A phenylalanine in a surface loop sits at the centre of this site on molybdenum cofactor guanylyltransferase from the Brucella/Ochrobactrum group, beside a strand with an exposed edge. The starting design against it is a 74-residue minibinder. All structures and binding effects here are predictions, and experiments might show otherwise.

Target sequence: MPNIKRIAGVIIAGGKSSRMQADGIAGDKFLQLLGAQTVLEQVAARISPQVDHLFINTNTDHHNLPDLSVSVIADTHCNHGGPLVGLKTAFEYARDFPFVLSVTADCPFIPQDLMSRLYERQQKTNAPIVIASSNGQLHPIFGLWKTDLLQPLNTWLEHTDKASVLAFARSIGFEVVDFPFQPLPKTTGIYDPFFNINKAEDLINARKLHEALQ

Starting binder: MIIDLTDPEEAEEQLREFTEAYRRRREGGGSSAGQIIAENEESKERILELSRQGDMEALIDYLAERVAEALRRQ

Computed backbone of the complex, before any changes:
Amino acid sequence: MPNIKRIAGVIIAGGKSSRMQADGIAGDKFLQLLGAQTVLEQVAARISPQVDHLFINTNTDHHNLPDLSVSVIADTHCNHGGPLVGLKTAFEYARDFPFVLSVTADCPFIPQDLMSRLYERQQKTNAPIVIASSNGQLHPIFGLWKTDLLQPLNTWLEHTDKASVLAFARSIGFEVVDFPFQPLPKTTGIYDPFFNINKAEDLINARKLHEALQ
Amino acid sequence: MIIDLTDPEEAEEQLREFTEAYRRRREGGGSSAGQIIAENEESKERILELSRQGDMEALIDYLAERVAEALRRQ
């Protein structure tokens, strides 16, 4: 049986959260502990089985990162910043893959079927972009992208005032896959798999959720 | 935030905040419900079903009904 390498995964790990620093939490939010591992390690554990190659995009000093045995790729020069530039870096790094799956570093409970559901929609529609949604909200950084979008992305970045992932995706056209709430075992609780950690309260709630899911 | 249907007075405020954030429509922002604690297994199953249908207005309406019913029983 042929073994086809088709999907590169990127964890887009932005800078520090100022809201957590104001709450007395120092350092990058994705380096905070969630159970026995950092948030970043939890995200990597969730996405690694879903892709053929995993890497991290961050401009943060990466000697502070846990040892994940994956490549850490910083952005190259660009007049813009933010997650869309991280996606450009991912397309450049993964140019030998037909697709890139992108996720953020602050969402440790992402669906274990994220890739399979986005890929199924991509194959049915031949869409260049498939984006996840949940709880009535698009998650543009959680997407499956054709890597040959690099040239259109470069052109778009030259002519845009703001490097918004959603604005770029809209300029190309995209499909959406919705991910429902998930049940917690043994309780009447349910959760949004795209729950993200932005502030100290979110980390407290994430730790409770993590424990409930063990 | 957590919307906890076992505490209906708290849930009423939580649901109002969630609903206003959802309907106000902010790109890339706003609070969302990370968890919902249903009052029983029947409500849990119904919430999960509505979520799979992808109709947020139907879900919000159902949650409002559960809160209103619980407050009437007090």

That phenylalanine is the target's Phe181, covered by binder residues Ile36, Leu48, Ser51 and Leu59. Alongside, the binder's Gly34, Ile36 and Ala38 pair backbone to backbone with the target's Asp192, Ile190 and Thr188. Each candidate is made from the best design so far, the incumbent, and compared with it.

Carrying I37Y/N40Y, the binder is predicted to bind far worse than the starting design. Its Ile37 only grazes target Thr188 and Gly189, and its Asn40 grazes Thr188. With two tyrosines, no reliable bound arrangement emerges. The rings may be too bulky beside the paired strands, but neither can be blamed alone.

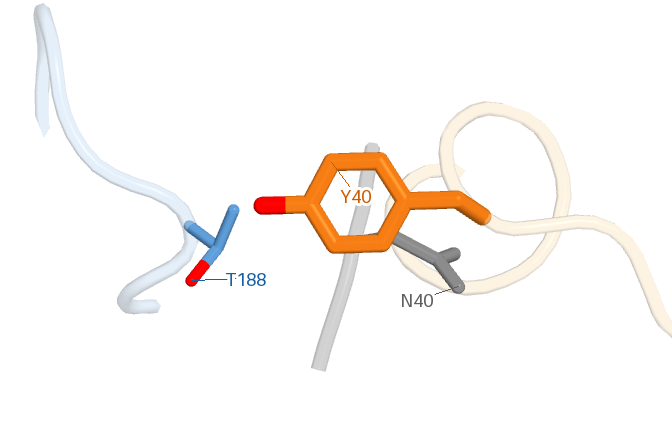
N40Y near target Thr188, overlaid on the earlier pose, with the old side chain gray, the new one orange and the target blue. Each close-up shows one of several predicted models, with close polar atoms joined by dashes; some don't hold up in repeat predictions, and the text doesn't count them.

With I2M/Y22F, the modelled complex stays about as stable as before. Met2 has less contact with target Asn205 than isoleucine had, while the ring at binder position 22 shifts from target Gly136 to Gln137. Some packing elsewhere is lost at no clear cost. The starting design remains the incumbent.

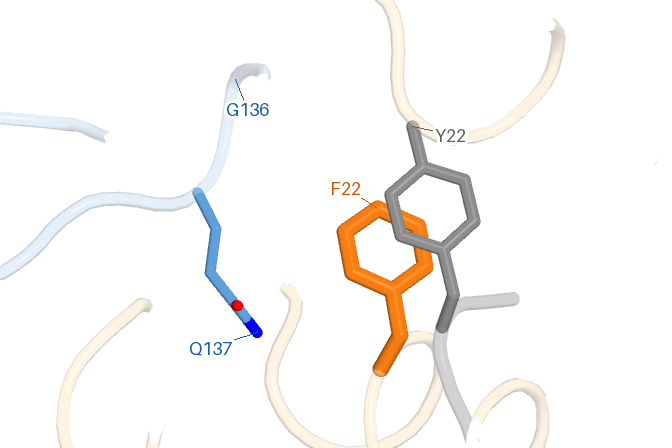
Y22F with target Gly136 and Gln137.

If the binder is given I2F/G34P, it is expected to bind better. Phe2 still rests on target Asn205. Pro34 keeps the backbone hydrogen bond to target Asp192 and adds packing against that residue and Phe181, while binder Gln35 gains target Phe195 and Asn205. Proline offers a nonpolar surface that glycine lacks and may also steady the backbone, although its share cannot be separated from that of Phe2. Both mutations are kept.

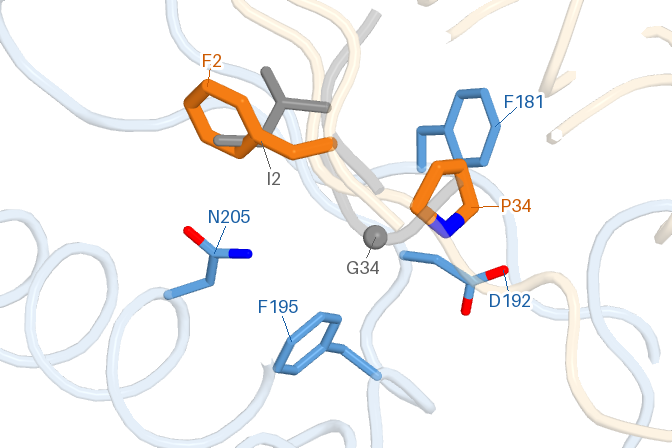
I2F/G34P with target Phe181, Asp192, Phe195 and Asn205.

Carrying S32Y/P34N, the candidate falls below the incumbent in predicted binding. Tyr32 keeps serine's hydrogen bond to target Gln137 and adds packing there. Asn34 retains the backbone bond but gives up proline's packing on target Phe181 and Asp192, and binder Phe2 and Ala33 lose contacts too. These losses plausibly outweigh the new contact.

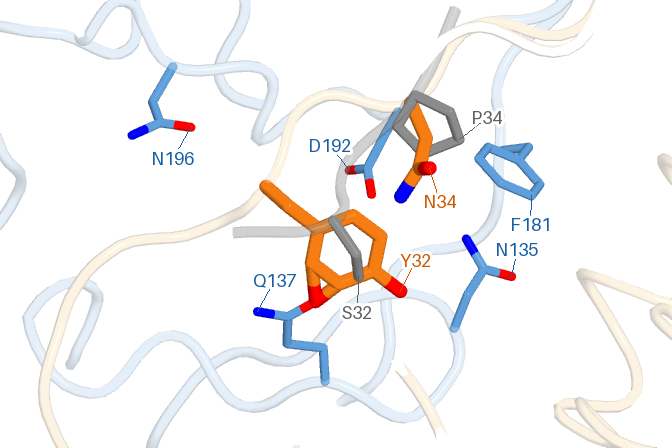
S32Y/P34N with target Gln137, Phe181 and Asp192.

Owing to A38T, the computed complex weakens. Thr38 adds packing and side-chain hydrogen bonding with target Thr188, but alanine's backbone-to-backbone bond with that residue disappears. The branched side chain may disturb the end of the strand pairing, a cost its extra contacts apparently do not repay.

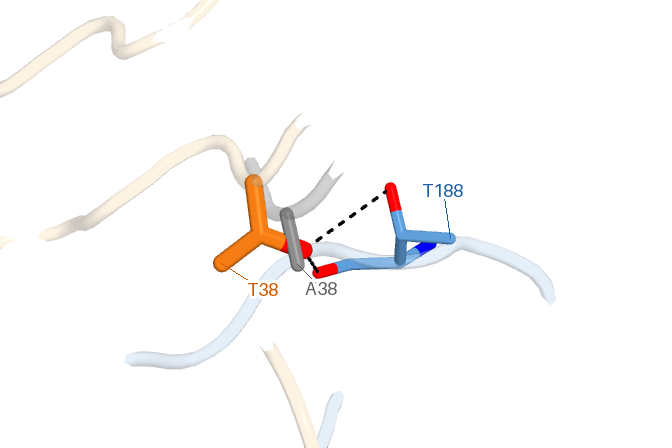
A38T with target Thr188.

Given A33L/I47V, the binder is expected to bind far worse. In the incumbent, Ala33 lies against target Asp192, and Ile47 against target Phe181 and Ile190. The candidate cannot be placed on the target with confidence, so crowding by leucine and a gap left by valine are only possibilities.

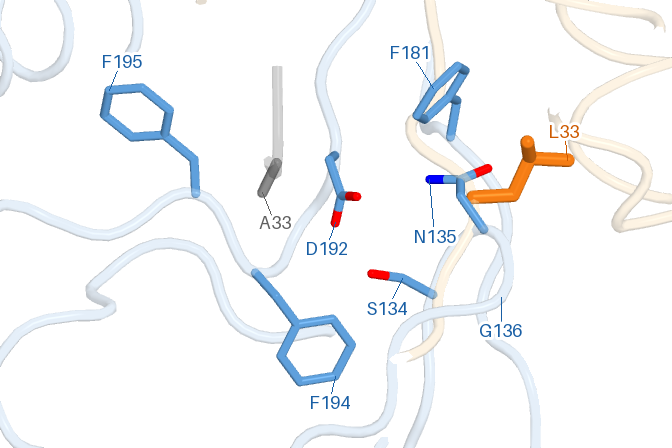
A33L overlaid on the earlier pose, near target Phe181, Asp192 and Phe194.

Carrying K44E/M56Y, the binder is severely impaired in predicted binding. Its Lys44 lies along target Pro183, Thr188 and Ile190 and hydrogen-bonds to the backbone of Leu184 and Thr187. Glutamate, shorter and unable to donate to backbone carbonyls, loses those bonds and the Pro183 contact. Binder Tyr56 extends methionine's contact with target Asn135 to Gly136 and Phe181 and bonds to Asp178, but these additions do not rescue the pair.

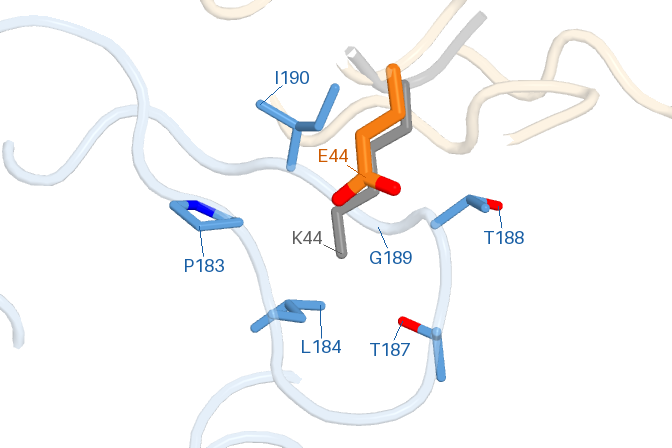
K44E with target Pro183, Leu184, Thr187, Thr188 and Ile190.

Owing to S51Q/L59G, the modelled complex weakens sharply. Binder Ser51 hydrogen-bonds to target Asn135 and the Phe181 backbone, and both it and Leu59 touch Phe181. The candidate has no dependable bound structure. Glutamine may be too long for serine's place, while glycine removes nonpolar cover and could loosen its helix.

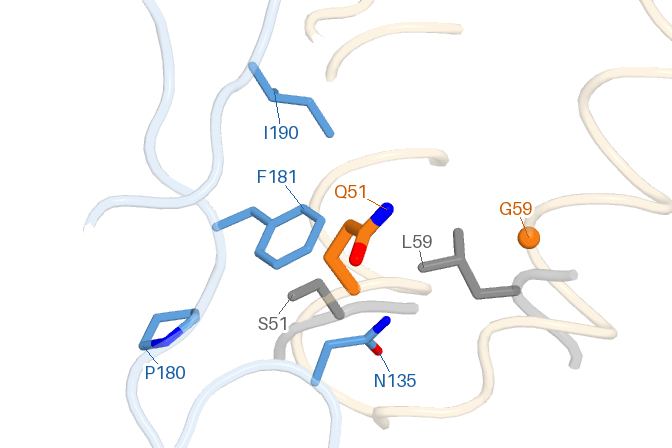
S51Q/L59G with target Asn135, Pro180, Phe181 and Ile190.

If the binder receives A33F/S51A, it is predicted to bind far worse. Phe33 reaches target Phe181 as well as Asp192, but neighbouring Pro34 loses its Phe181 contact and its backbone bond to Asp192. Ala51 still touches Phe181, without serine's hydrogen bonds. A displaced strand, the missing hydroxyl or both could be responsible.

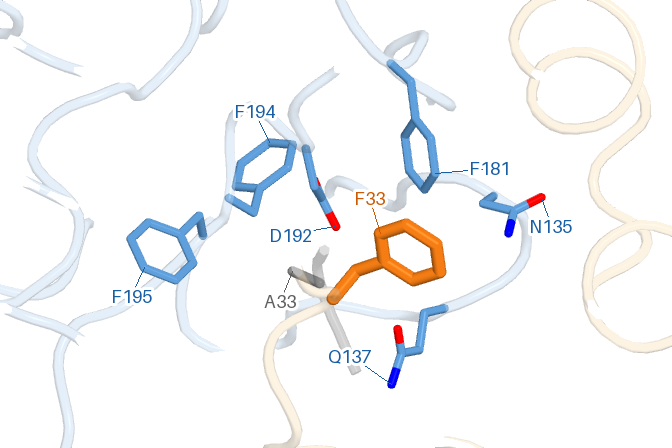
A33F with target Phe181, Asp192, Phe194 and Phe195.

Carrying Y22I/I47V, the candidate falls far behind the incumbent in computed binding. Binder position 22 only brushes target Asn135 with either side chain. Val47, a carbon shorter than isoleucine, keeps target Ile190 but no longer reaches Phe181, and contacts along the binder's strand rearrange. Thinner nonpolar packing may contribute, though losing the tyrosine could also affect the binder's own fold.

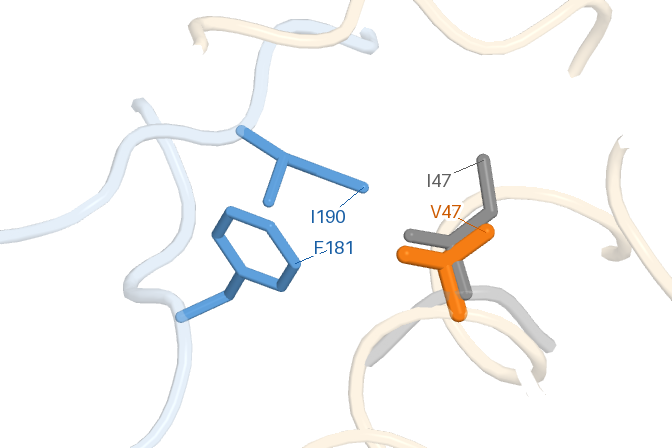
I47V with target Phe181 and Ile190.

Owing to E9R/E17R, the predicted complex strengthens. Neither original glutamate holds a steady contact with the target, nor does Arg9, and Arg17 sits near a like charge, target Lys199. A backbone hydrogen bond appears elsewhere, from binder Gly54 to target Asn135, but the contacts do not readily explain the gain. Both arginines pass into the new incumbent.

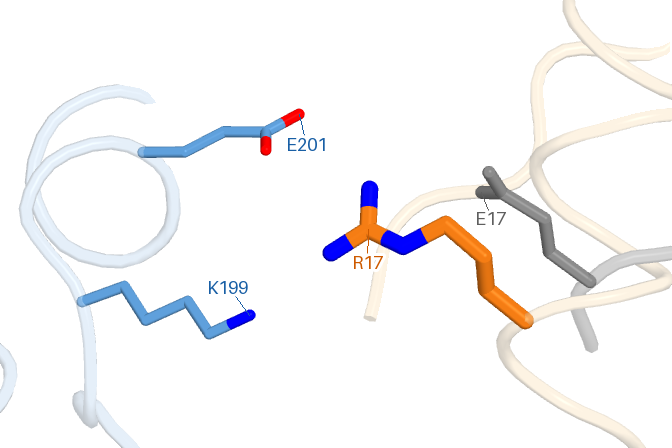
E17R with target Lys199 and Glu201.

Given G28S/P34S, the binder is expected to bind much more weakly. Its Gly28 only skims target Leu138, Pro140 and Leu166, whereas Pro34 sits against target Phe181 and Asp192. No trustworthy pose results. Losing proline's shape and rigidity is a reasonable explanation, but Ser28 may contribute too.

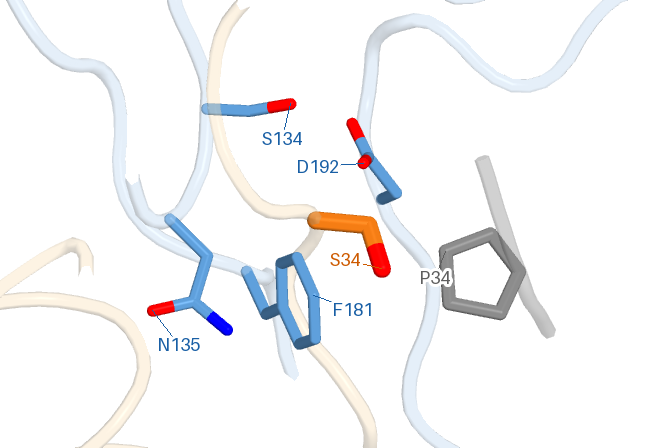
P34S overlaid on the earlier pose, near target Phe181 and Asp192.

Carrying A33V alone, the binder has lower predicted affinity than the incumbent. Ala33 fits against target Asp192 and Phe194. Valine meets Phe181 instead, and binder Pro34 loses both its packing and its backbone bond to Asp192. This resembles the Phe33 candidate and suggests that extra bulk at position 33 pushes the adjacent residue out of place.

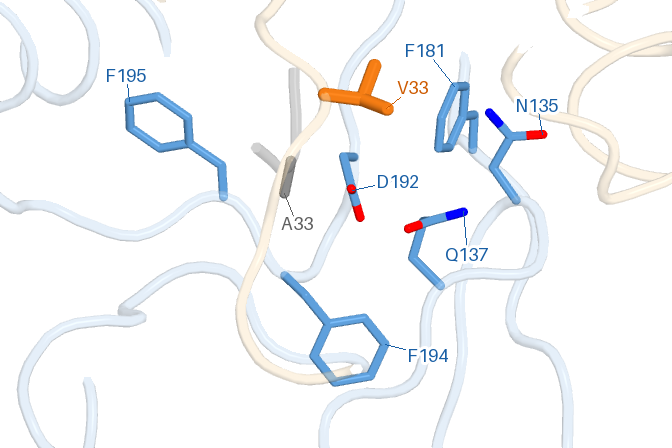
A33V with target Phe181, Asp192 and Phe194.

Owing to Q35L, the modelled complex grows stronger. Binder Gln35 touches target Phe195, Asn205 and Leu209 and hydrogen-bonds to the Asn205 backbone. Leucine gives up Asn205 and settles among Tyr191, Phe195 and Leu209, while binder Ile36 regains its packing on target Ile190. This largely nonpolar patch appears to suit a hydrocarbon better than an amide, even at the price of a hydrogen bond. Leu35 is carried forward.

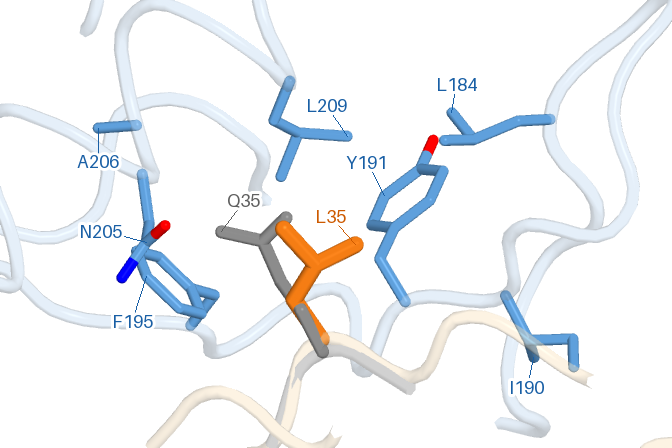
Q35L with target Tyr191, Phe195, Asn205 and Leu209.

If the binder is given M56K, it is expected to bind about as well as the incumbent. Met56 rests on target Asn135, whereas lysine moves to Gly136 and Gln137 and hydrogen-bonds to the latter. Binder Tyr22 gains a bond to Asn135 as Gly54 loses one. The exchanges seem to cancel, and methionine stays.

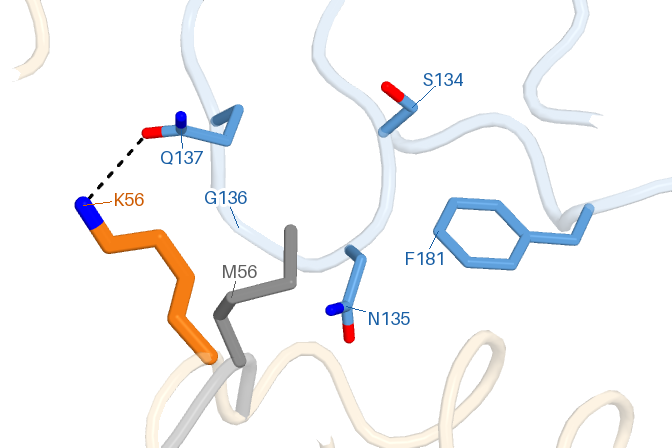
M56K with target Asn135, Gly136 and Gln137.

Carrying E27L/K44E, the binder is impaired in predicted binding. Its position 27 has no lasting target contact before or after. Glu44 again loses target Pro183 and the bonds to the Leu184 and Thr187 backbone, and the binder's Gly54 and Asp55 let go of target Asn135. The repeated loss points toward a role for lysine, although K44E is never tested alone.

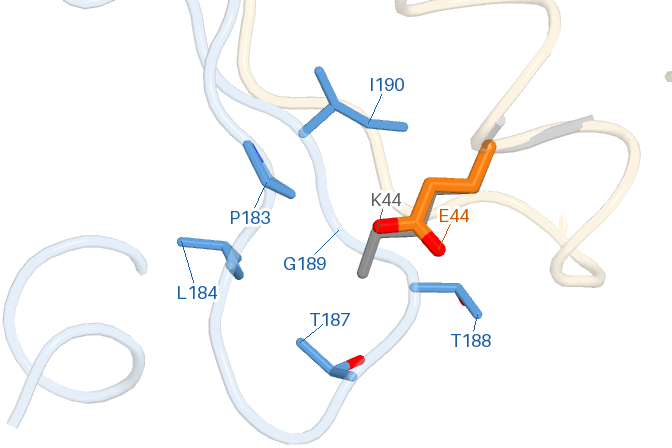
K44E beside target Pro183, Leu184, Thr187 and Thr188.

With A33P/P34G, the computed complex weakens. Pro33 trades alanine's contacts with target Asp192 and Phe194 for Phe181, and Gly34 keeps only the backbone bond to Asp192. Further along, binder Leu35 loses target Phe195 and Leu209, and Ile36 loses its packing on Ile190. Moving the proline by one position apparently unseats the strand's side chains.

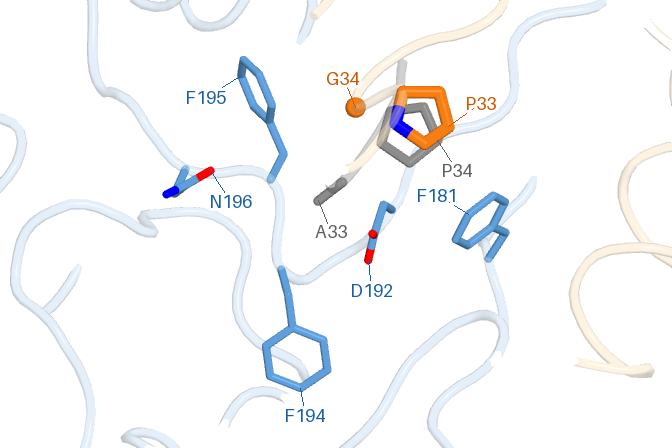
A33P/P34G with target Phe181, Asp192, Phe194 and Phe195.

The best design overall carries I2F/E9R/E17R/G34P/Q35L. It is predicted to bind far better than the start, and its interface is modelled with confidence.

Final binder: MFIDLTDPREAEEQLRRFTEAYRRRREGGGSSAPLIIAENEESKERILELSRQGDMEALIDYLAERVAEALRRQ

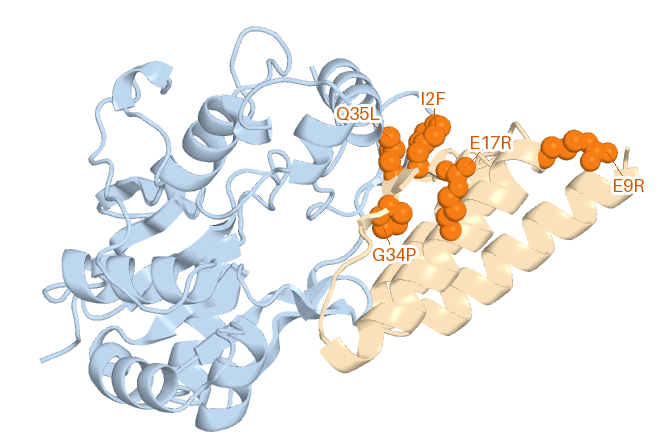
The final complex, with the target pale blue, the binder pale orange and side chains that differ from the start as orange spheres.

The predictions favor a binder that pairs its backbone with the target from Thr188 to Asp192. Along that stretch, the preferred binder residues are a small Ala33, a rigid Pro34 against target Phe181, a nonpolar Leu35 among target Tyr191, Phe195 and Leu209, Ile36 over target Ile190, and a small Ala38. Single mutations support the choices at positions 33, 35 and 38, while the case for proline rests on paired changes.

Around the strand, the favored designs cover target Phe181 and Ile190 with the nonpolar Ile47, Leu48 and Leu59, and offer the target's loop backbone hydrogen bonds from a long Lys44 and a compact Ser51. Binder position 56 accepts methionine or lysine. Phe2, Arg9 and Arg17 belong to favorable pairs, but their individual value is unresolved. The predictions argue against adding bulk at positions 33 and 38 and, less directly, against trimming the nonpolar cover or removing those hydrogen-bond donors. They also disfavor new side-chain contacts that come at the expense of backbone pairing.